The target was a DUF86 domain-containing protein from Sphingomonadales, possibly one domain of a longer chain. The site was mostly helical, with flanking loops, and combined small alanines and leucines with charged arginines and aspartates.

Target sequence: MTAPETAILQALDSSAATIAVGVQETLDLLGPPPASPAAFDALDRVQRTAATALLKRIEQQQDILARMFRTALIADGVDIAPMTARDIANRMEKLGVIPDAAGWSALVRLRNRLAHEYPLNPHQQHQRLLDAIAAAPLLDAIHSSLADFLRRQALLPVKG

The binder was a nanobody, numbered here sequentially along its chain rather than by an antibody scheme.

Starting sequence: QVQLVESGGGLVQPGGSLRLSCAASGFTVSTYIMAWFRQAPGKEREGVSWLFPSGTLTTYVDSVKDRFTISRHNANNTVYLQMNMLKPEDTAIYYCAAQKTFDGLSKPSVYDYWGQGTQVTVSS

This is the structural model for those sequences.
Amino acid sequence: MTAPETAILQALDSSAATIAVGVQETLDLLGPPPASPAAFDALDRVQRTAATALLKRIEQQQDILARMFRTALIADGVDIAPMTARDIANRMEKLGVIPDAAGWSALVRLRNRLAHEYPLNPHQQHQRLLDAIAAAPLLDAIHSSLADFLRRQALLPVKG
Amino acid sequence: QVQLVESGGGLVQPGGSLRLSCAASGFTVSTYIMAWFRQAPGKEREGVSWLFPSGTLTTYVDSVKDRFTISRHNANNTVYLQMNMLKPEDTAIYYCAAQKTFDGLSKPSVYDYWGQGTQVTVSS
């Protein structure tokens, strides 16, 4: 089965892997999470650049995984046109791809904040950074689970 | 050293409200994902609500969405669960939990610290 969805999923999986490397690089440059306002204010120029890159990388990774969910369902013959984002998340939970739809919903809300809300002050910037740091390993776990699922469905090459 | 102590449980009629508190000591709640779990008799412990480190990103399981609100008060290092429109199926022991590794939300095994629980009973 060499459907167009298989080629799309392979490309998205490769992109997700590249983004994950970038996320880890930015986390390494950022160092310990700046848990307090004082620690956030003390970040140097390299750390501030890493924080900005992290926010963008988290947004990108969530978008890639969301597209992979939809493409996987299309490959399985599901008509996704009437499905909401929550319907898709619930289906992924039932398939064991994500541990729970609630966790995915939090990641979607974070992604929307990163994409649509301009931070007006350092407090909002700090809040976004803290949540993005927490989101990184959650997205990694979902990507790993999704890739394993797709290999079992013969939609990605085995031995990843 | 690390303790989570829940309080605020009790007996309430259907449609009623309760506010649970989770007082934390030995760590700062704003550096963790804080969560409420519940366990009904004979069932596995299940996640209910989660609060991310900023204190502004929250999520809930569908069965409690729009009825329960998780929140945090940093000055007293306490997490709350406001439970409104309670139903008999909400009857359970409620546990506060904290994790710092961020390896998932719903699996109990990823949580580093747990409270002893507080009983919530909703009966007509």

All structures and binding changes below were predicted by computation, not observed in an experiment. Each candidate was made from, and compared with, the best design so far, called the template. At the start, the binder's CDR2 loop lay across the target helices, while CDR3 reached target Asp100, Gly103, Ala134 and Pro137.

## Candidate 1

Adding Leu57→Val and Ser106→Arg to the binder was predicted to make binding much weaker. In CDR2, Leu57 had packed against target Arg109 and Asp131, whereas the shorter valine met Ala106 and Leu110. In CDR3, arginine formed a salt bridge with target Glu93 but gave up both of serine's hydrogen bonds to target Asp100. Either change could have been responsible, and the starting design remained the template.

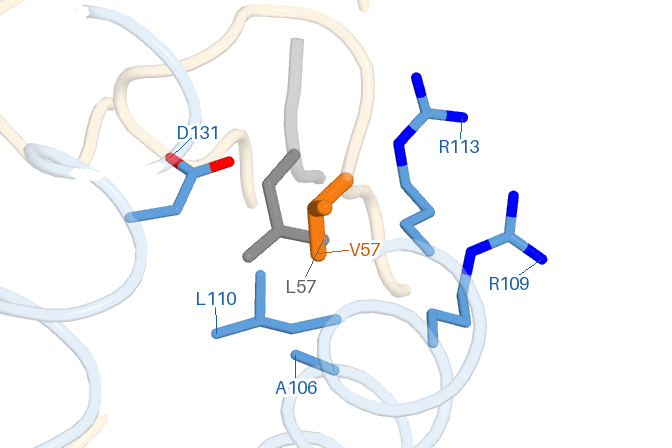
Binder Leu57→Val near target Ala106, Arg109, Leu110 and Asp131, with the old side chain gray, the new one orange and target residues blue. Throughout, dashed lines are the polar contacts of just the one model drawn; some don't hold up in repeat predictions, and the text doesn't count them.

## Candidate 2

For Leu105→Asn, the model expected binding to fall sharply. This CDR3 leucine had rested on target Gly103, while asparagine found no lasting partner. The binder shifted, and its Phe52 lost target Ala134 and Leu138. Glycine leaves room for a neighbor's side chain, and a nonpolar one probably filled that space better.

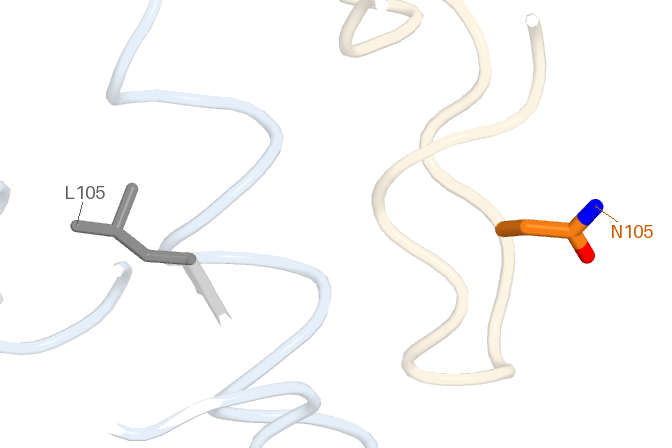
Binder Leu105→Asn, with no target residue near enough to draw.

## Candidate 3

Pro53→His left the binder's predicted hold far looser than the template's. The CDR2 proline had packed on target Ala134, and with histidine the binder could not be placed reliably. The larger ring may have crowded the helix, or the loop may have needed proline's rigidity.

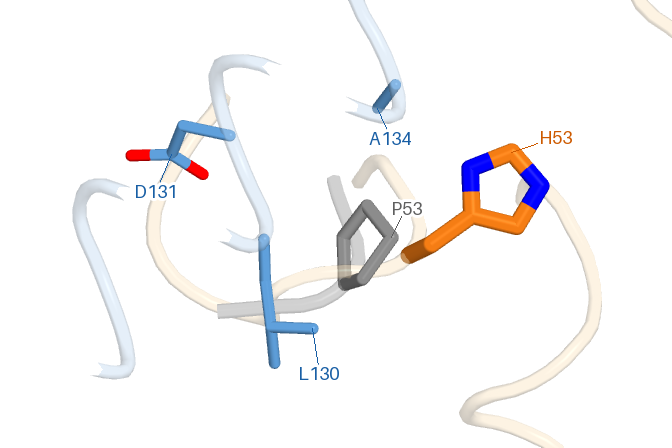
Binder Pro53→His beside target Leu130, Asp131 and Ala134.

## Candidate 4

Ser54→Glu with Leu105→Val appeared to impair predicted binding severely. No trustworthy arrangement of the complex emerged. Binder Ser54 had touched target Gln127 and hydrogen-bonded to Asp131, so glutamate would plausibly have set one negative charge against another. Valine also shortened the side chain facing target Gly103, and the two effects could not be separated.

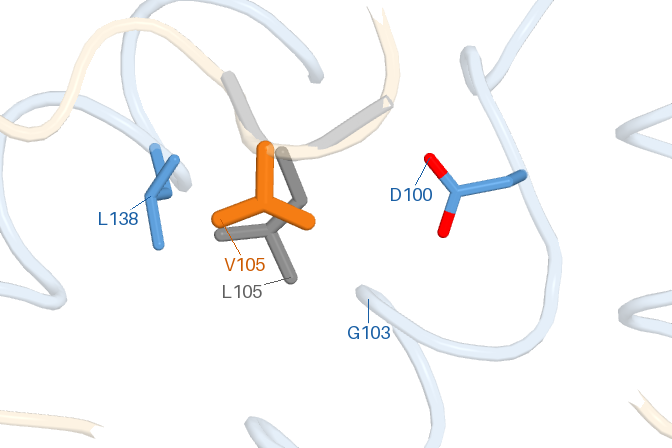
Binder Leu105→Val, overlaid on the template's pose, near target Asp100, Gly103 and Leu138.

## Candidate 5

Where Thr56→Arg and Ser106→Asp were made, computed affinity dropped steeply. Position 56, in CDR2, kept its backbone hydrogen bond to target Arg113 but lost the side-chain bond. The same happened between position 106 and target Asp100. Each change replaced a hydroxyl with a charge matching its partner's, a likely source of repulsion.

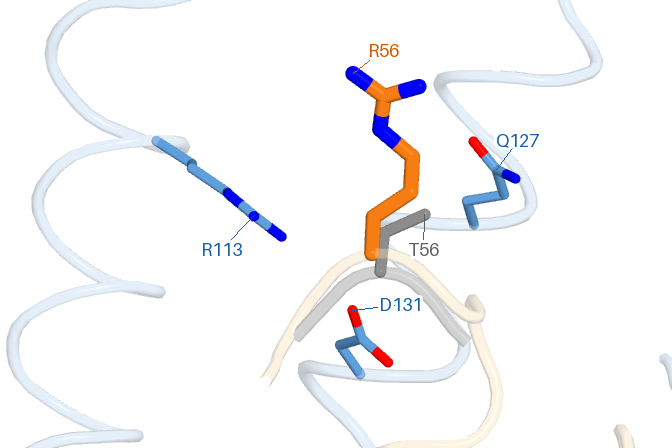
Binder Thr56→Arg near target Arg113, Gln127 and Asp131.

## Candidate 6

Thr31→Asp was, by prediction, probably a much worse binder. The CDR1 threonine had only grazed target Ala35, yet with aspartate the model found no dependable docking. So light a contact hardly explained the loss, although a charge may have been unwelcome beside the nonpolar alanine.

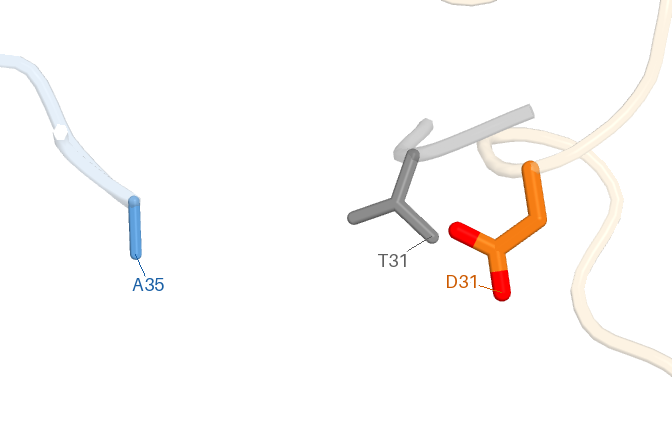
Binder Thr31→Asp beside target Ala35.

## Candidate 7

Adding Phe102→Val and Gly104→Ser to CDR3 was expected to make binding tighter. Phenylalanine had packed on target Ala134 and Pro137, while valine settled against Leu138. Glycine had brushed target Leu138, and serine also came lightly against Pro99 and Asp100. A compact nonpolar side chain may have fitted this edge better, but the gain belonged to the pair. This candidate became the template.

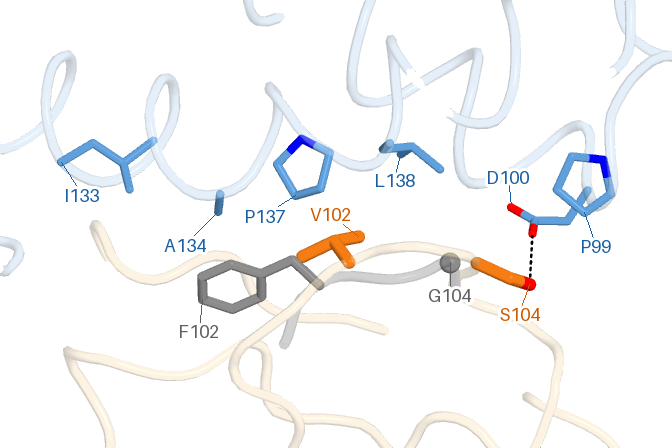
Binder Phe102→Val and Gly104→Ser among target Pro99, Asp100, Ala134, Pro137 and Leu138.

## Candidate 8

For Thr59→Gly with Ser104→Lys, the model expected a large fall in binding. In CDR2, Thr59 had hydrogen-bonded to target Arg109 and the backbone of Ala102, and packed on Ala102 and Ala106. Glycine kept only a faint touch on Arg109, and lysine lost serine's light contacts. The binder moved, and its Ser106 lost a hydrogen bond to target Asp100. Removing the threonine anchor was a plausible cause, though lysine may have contributed.

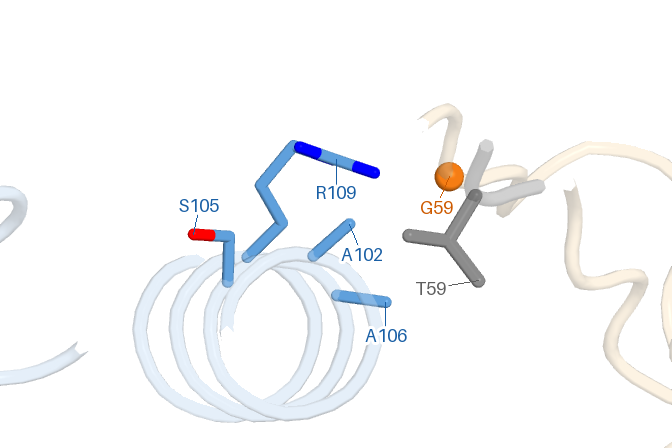
Binder Thr59→Gly near target Ala102, Ser105, Ala106 and Arg109.

## Candidate 9

Thr59→Lys alone left the modelled hold far looser than the template's. No convincing complex was found, so this position was sensitive in its own right. Lysine was probably too long to reproduce threonine's close fit at target Ala102, and it brought a positive charge near target Arg109.

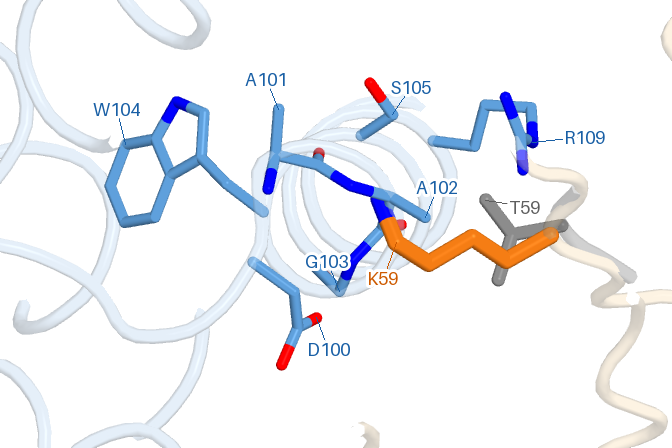
Binder Thr59→Lys, overlaid on the template's pose, near target Ala102, Ser105 and Arg109.

## Candidate 10

Thr31→Leu with Asp103→Asn appeared to improve predicted binding. Leucine packed on target Ala35, as threonine did in the template. Asparagine, in CDR3, skimmed target Pro137, Leu138 and Ala141, as aspartate had. The contacts therefore did not explain the gain, but both changes made the binder less polar or less charged opposite nonpolar surface. Both were carried forward.

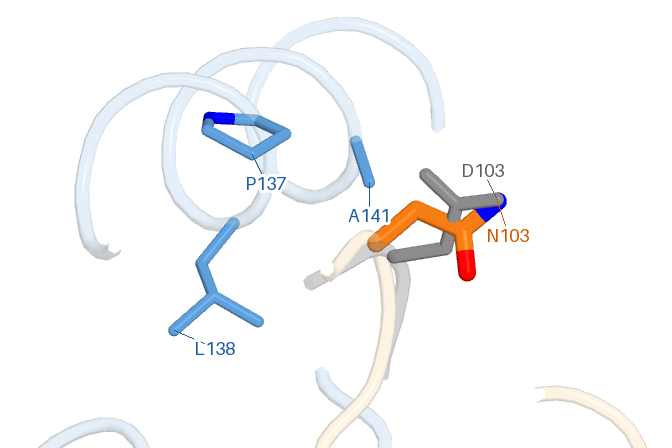
Binder Asp103→Asn beside target Pro137, Leu138 and Ala141.

## Candidate 11

Where Val29→Ile was made, predicted affinity was essentially preserved. Neither side chain at this CDR1 position stayed in contact with the target, so one extra carbon presumably mattered little. The template kept valine.

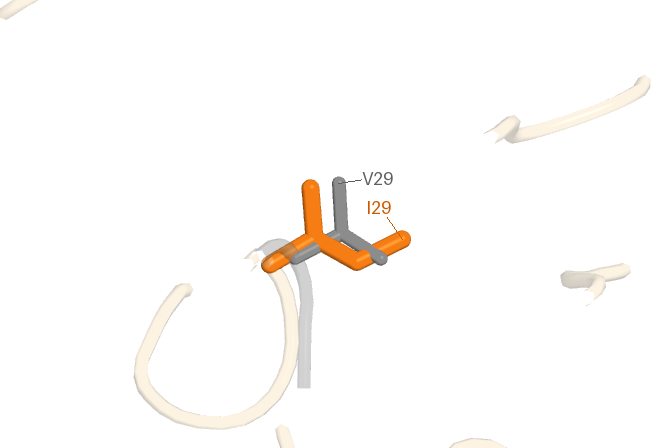
Binder Val29→Ile, with no target residue within drawing range.

## Candidate 12

Val102→Phe with Ser104→Ala was, in the model, probably a worse binder. Phenylalanine regained target Ala134 and Pro137, where the template's valine only brushed Pro137 and Leu138. Alanine packed on target Pro99 more closely than serine had, and backbone hydrogen bonds to target Asp100 appeared. The fuller contacts did not account for the decline, and neither change was kept.

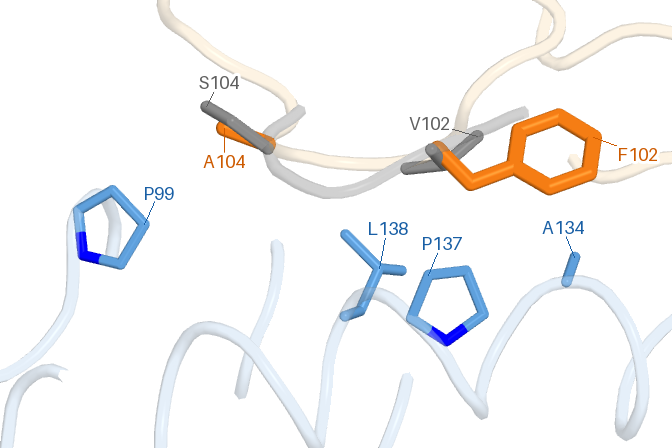
Binder Val102→Phe and Ser104→Ala near target Pro99, Ala134, Pro137 and Leu138.

## Candidate 13

Adding Leu57→Met was predicted to make binding much weaker. Methionine kept leucine's packing on target Ala106 and Asp131 and also reached Leu110. However, binder Ser54 lost its backbone hydrogen bond to target Asp131, and binder Thr56 lost both bonds to target Arg113. Leucine's particular shape seemed to seat the loop so that its neighbors could bond.

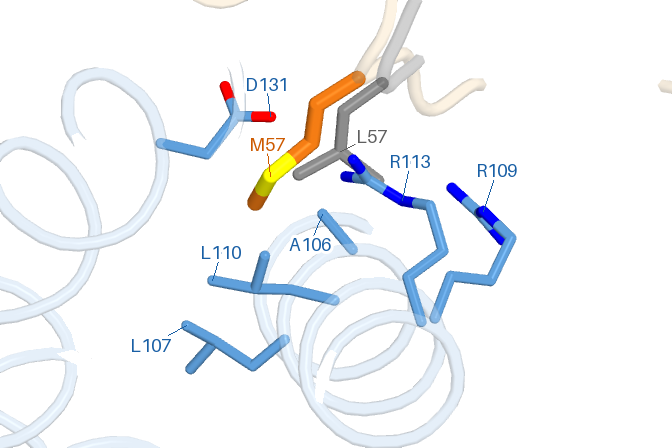
Binder Leu57→Met among target Ala106, Leu110, Arg113 and Asp131.

## Candidate 14

For Val29→Ile with Ser104→Gly, the model expected binding to hold about level. Isoleucine again stayed clear of the target. Glycine lightly touched target Asp100 and Leu138 instead of Pro99 and Leu138, and binder Val102 packed on target Ala134 and Pro137. Since Val29→Ile alone had been neutral, serine seemed dispensable, pointing to Val102 as the likelier source of the gain in candidate 7. The template was unchanged.

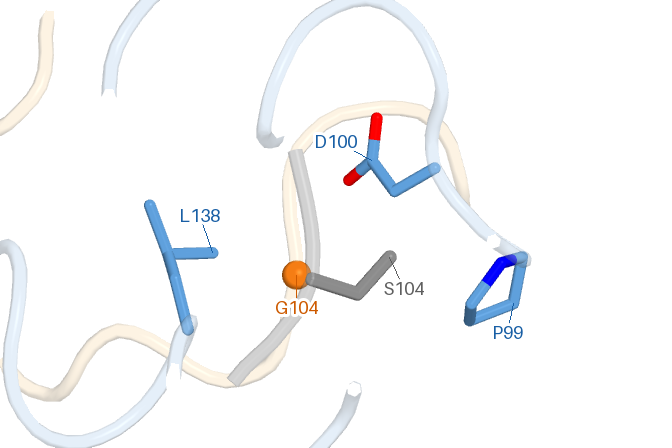
Binder Ser104→Gly near target Pro99, Asp100 and Leu138.

## Candidate 15

Ser30→Ala left the predicted hold much as it was. The CDR1 serine had grazed target Ala35, and alanine grazed both Ala35 and Leu130. The hydroxyl apparently did little at this rim of the interface, and the template kept serine.

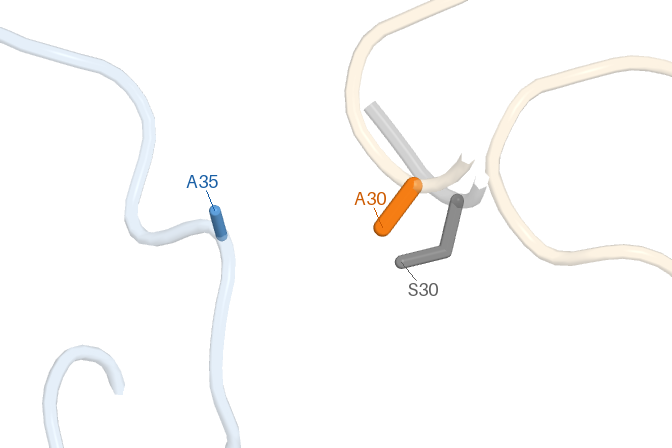
Binder Ser30→Ala beside target Ala35.

## Candidate 16

Thr59→Trp appeared to impair computed binding greatly. Tryptophan lay against target Ala102, Ser105 and Arg109, but lost threonine's hydrogen bond to the Ala102 backbone and its packing on Ala106. Binder Phe52 and Leu105 both came away from target Leu138. Together with glycine and lysine, this suggested that the position needed a small side chain able to hydrogen-bond at close range.

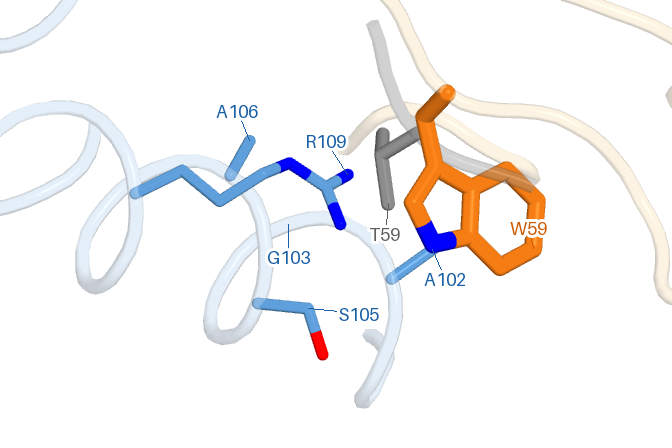
Binder Thr59→Trp near target Ala102, Ser105, Ala106 and Arg109.

## Candidate 17

Where Val110→Glu was made, predicted affinity climbed. Neither residue at this CDR3 position made a lasting target contact. Elsewhere in the loop, Asn103 now packed on target Ala141, and Ser104 on target Pro99. The effect was probably indirect, perhaps through loop shape or overall charge. This candidate became the template.

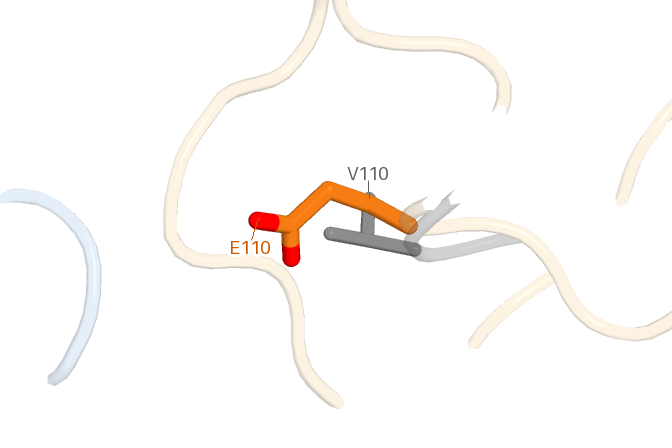
Binder Val110→Glu, with no target residue close enough to be shown.

## Candidate 18

Ser104→Arg was, by prediction, probably a worse binder. Serine had packed on target Pro99, whereas arginine only skimmed Pro99 and Leu138 and formed no salt bridge with nearby Asp100. A long, charged side chain seemed ill suited to this spot, consistent with the earlier lysine candidate. Serine was retained.

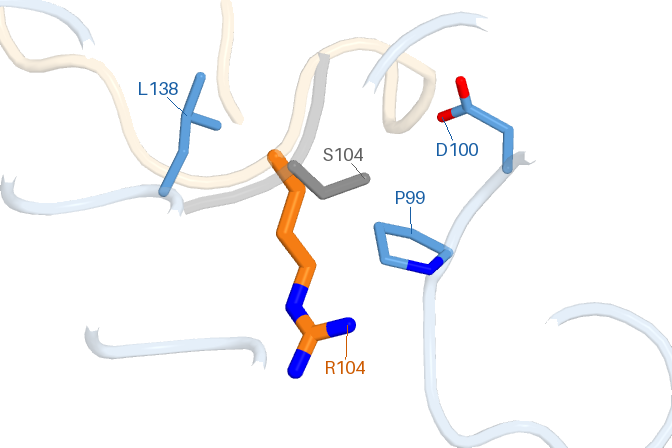
Binder Ser104→Arg near target Pro99, Asp100 and Leu138.

## The best design and its lessons

Candidate 17 was the best overall, carrying Thr31→Leu, Phe102→Val, Asp103→Asn, Gly104→Ser and Val110→Glu. Its interface was modelled with confidence, and it was predicted to bind far better than the starting design.

Final sequence: QVQLVESGGGLVQPGGSLRLSCAASGFTVSLYIMAWFRQAPGKEREGVSWLFPSGTLTTYVDSVKDRFTISRHNANNTVYLQMNMLKPEDTAIYYCAAQKTVNSLSKPSEYDYWGQGTQVTVSS

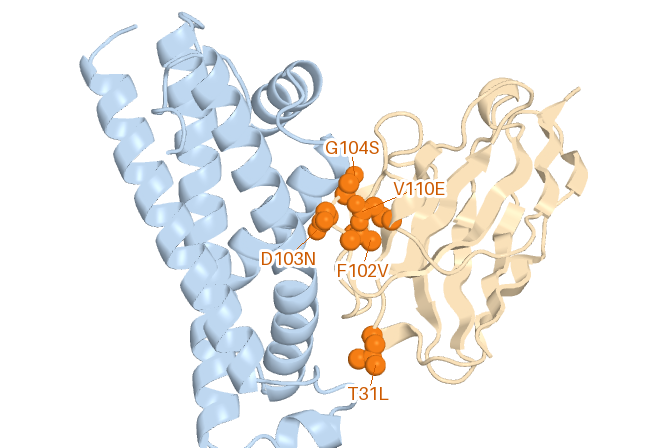
The whole final complex, with the target pale blue, the binder pale orange and side chains that differ from the start as orange spheres.

The predictions favored leaving CDR2 intact as the core of the interface. Its Trp50, Phe52 and Pro53 covered target Ala102, Ala106, Leu130, Ala134 and Leu138, while Leu57 fitted against target Arg113 and Asp131. Small hydroxyl side chains supplied key hydrogen bonds: binder Ser54 to target Asp131, Thr56 to Arg113, Thr59 to the Ala102 backbone and, from CDR3, Ser106 to Asp100. Binder Leu105 covered target Gly103 and Leu138. The bonds from binder Thr58 to target Arg109 and from framework Asp62 to target Arg86 were also present in the final design, though neither position was varied.

At the edges, the predictions favored uncharged residues opposite nonpolar target surface: leucine at binder position 31, valine at 102, asparagine at 103, and serine or glycine at 104. Several of these arrived in pairs, so their individual worth remained uncertain. Glutamate was favored at position 110, away from direct contact.

The predictions argued against replacing the short hydroxyl anchors with charged or bulky residues, setting like charges face to face, putting aspartate at 31 or a long basic residue at 104, and altering Pro53, Leu57 or Leu105. Above all, they disfavored gaining a new contact at the cost of an existing hydrogen bond.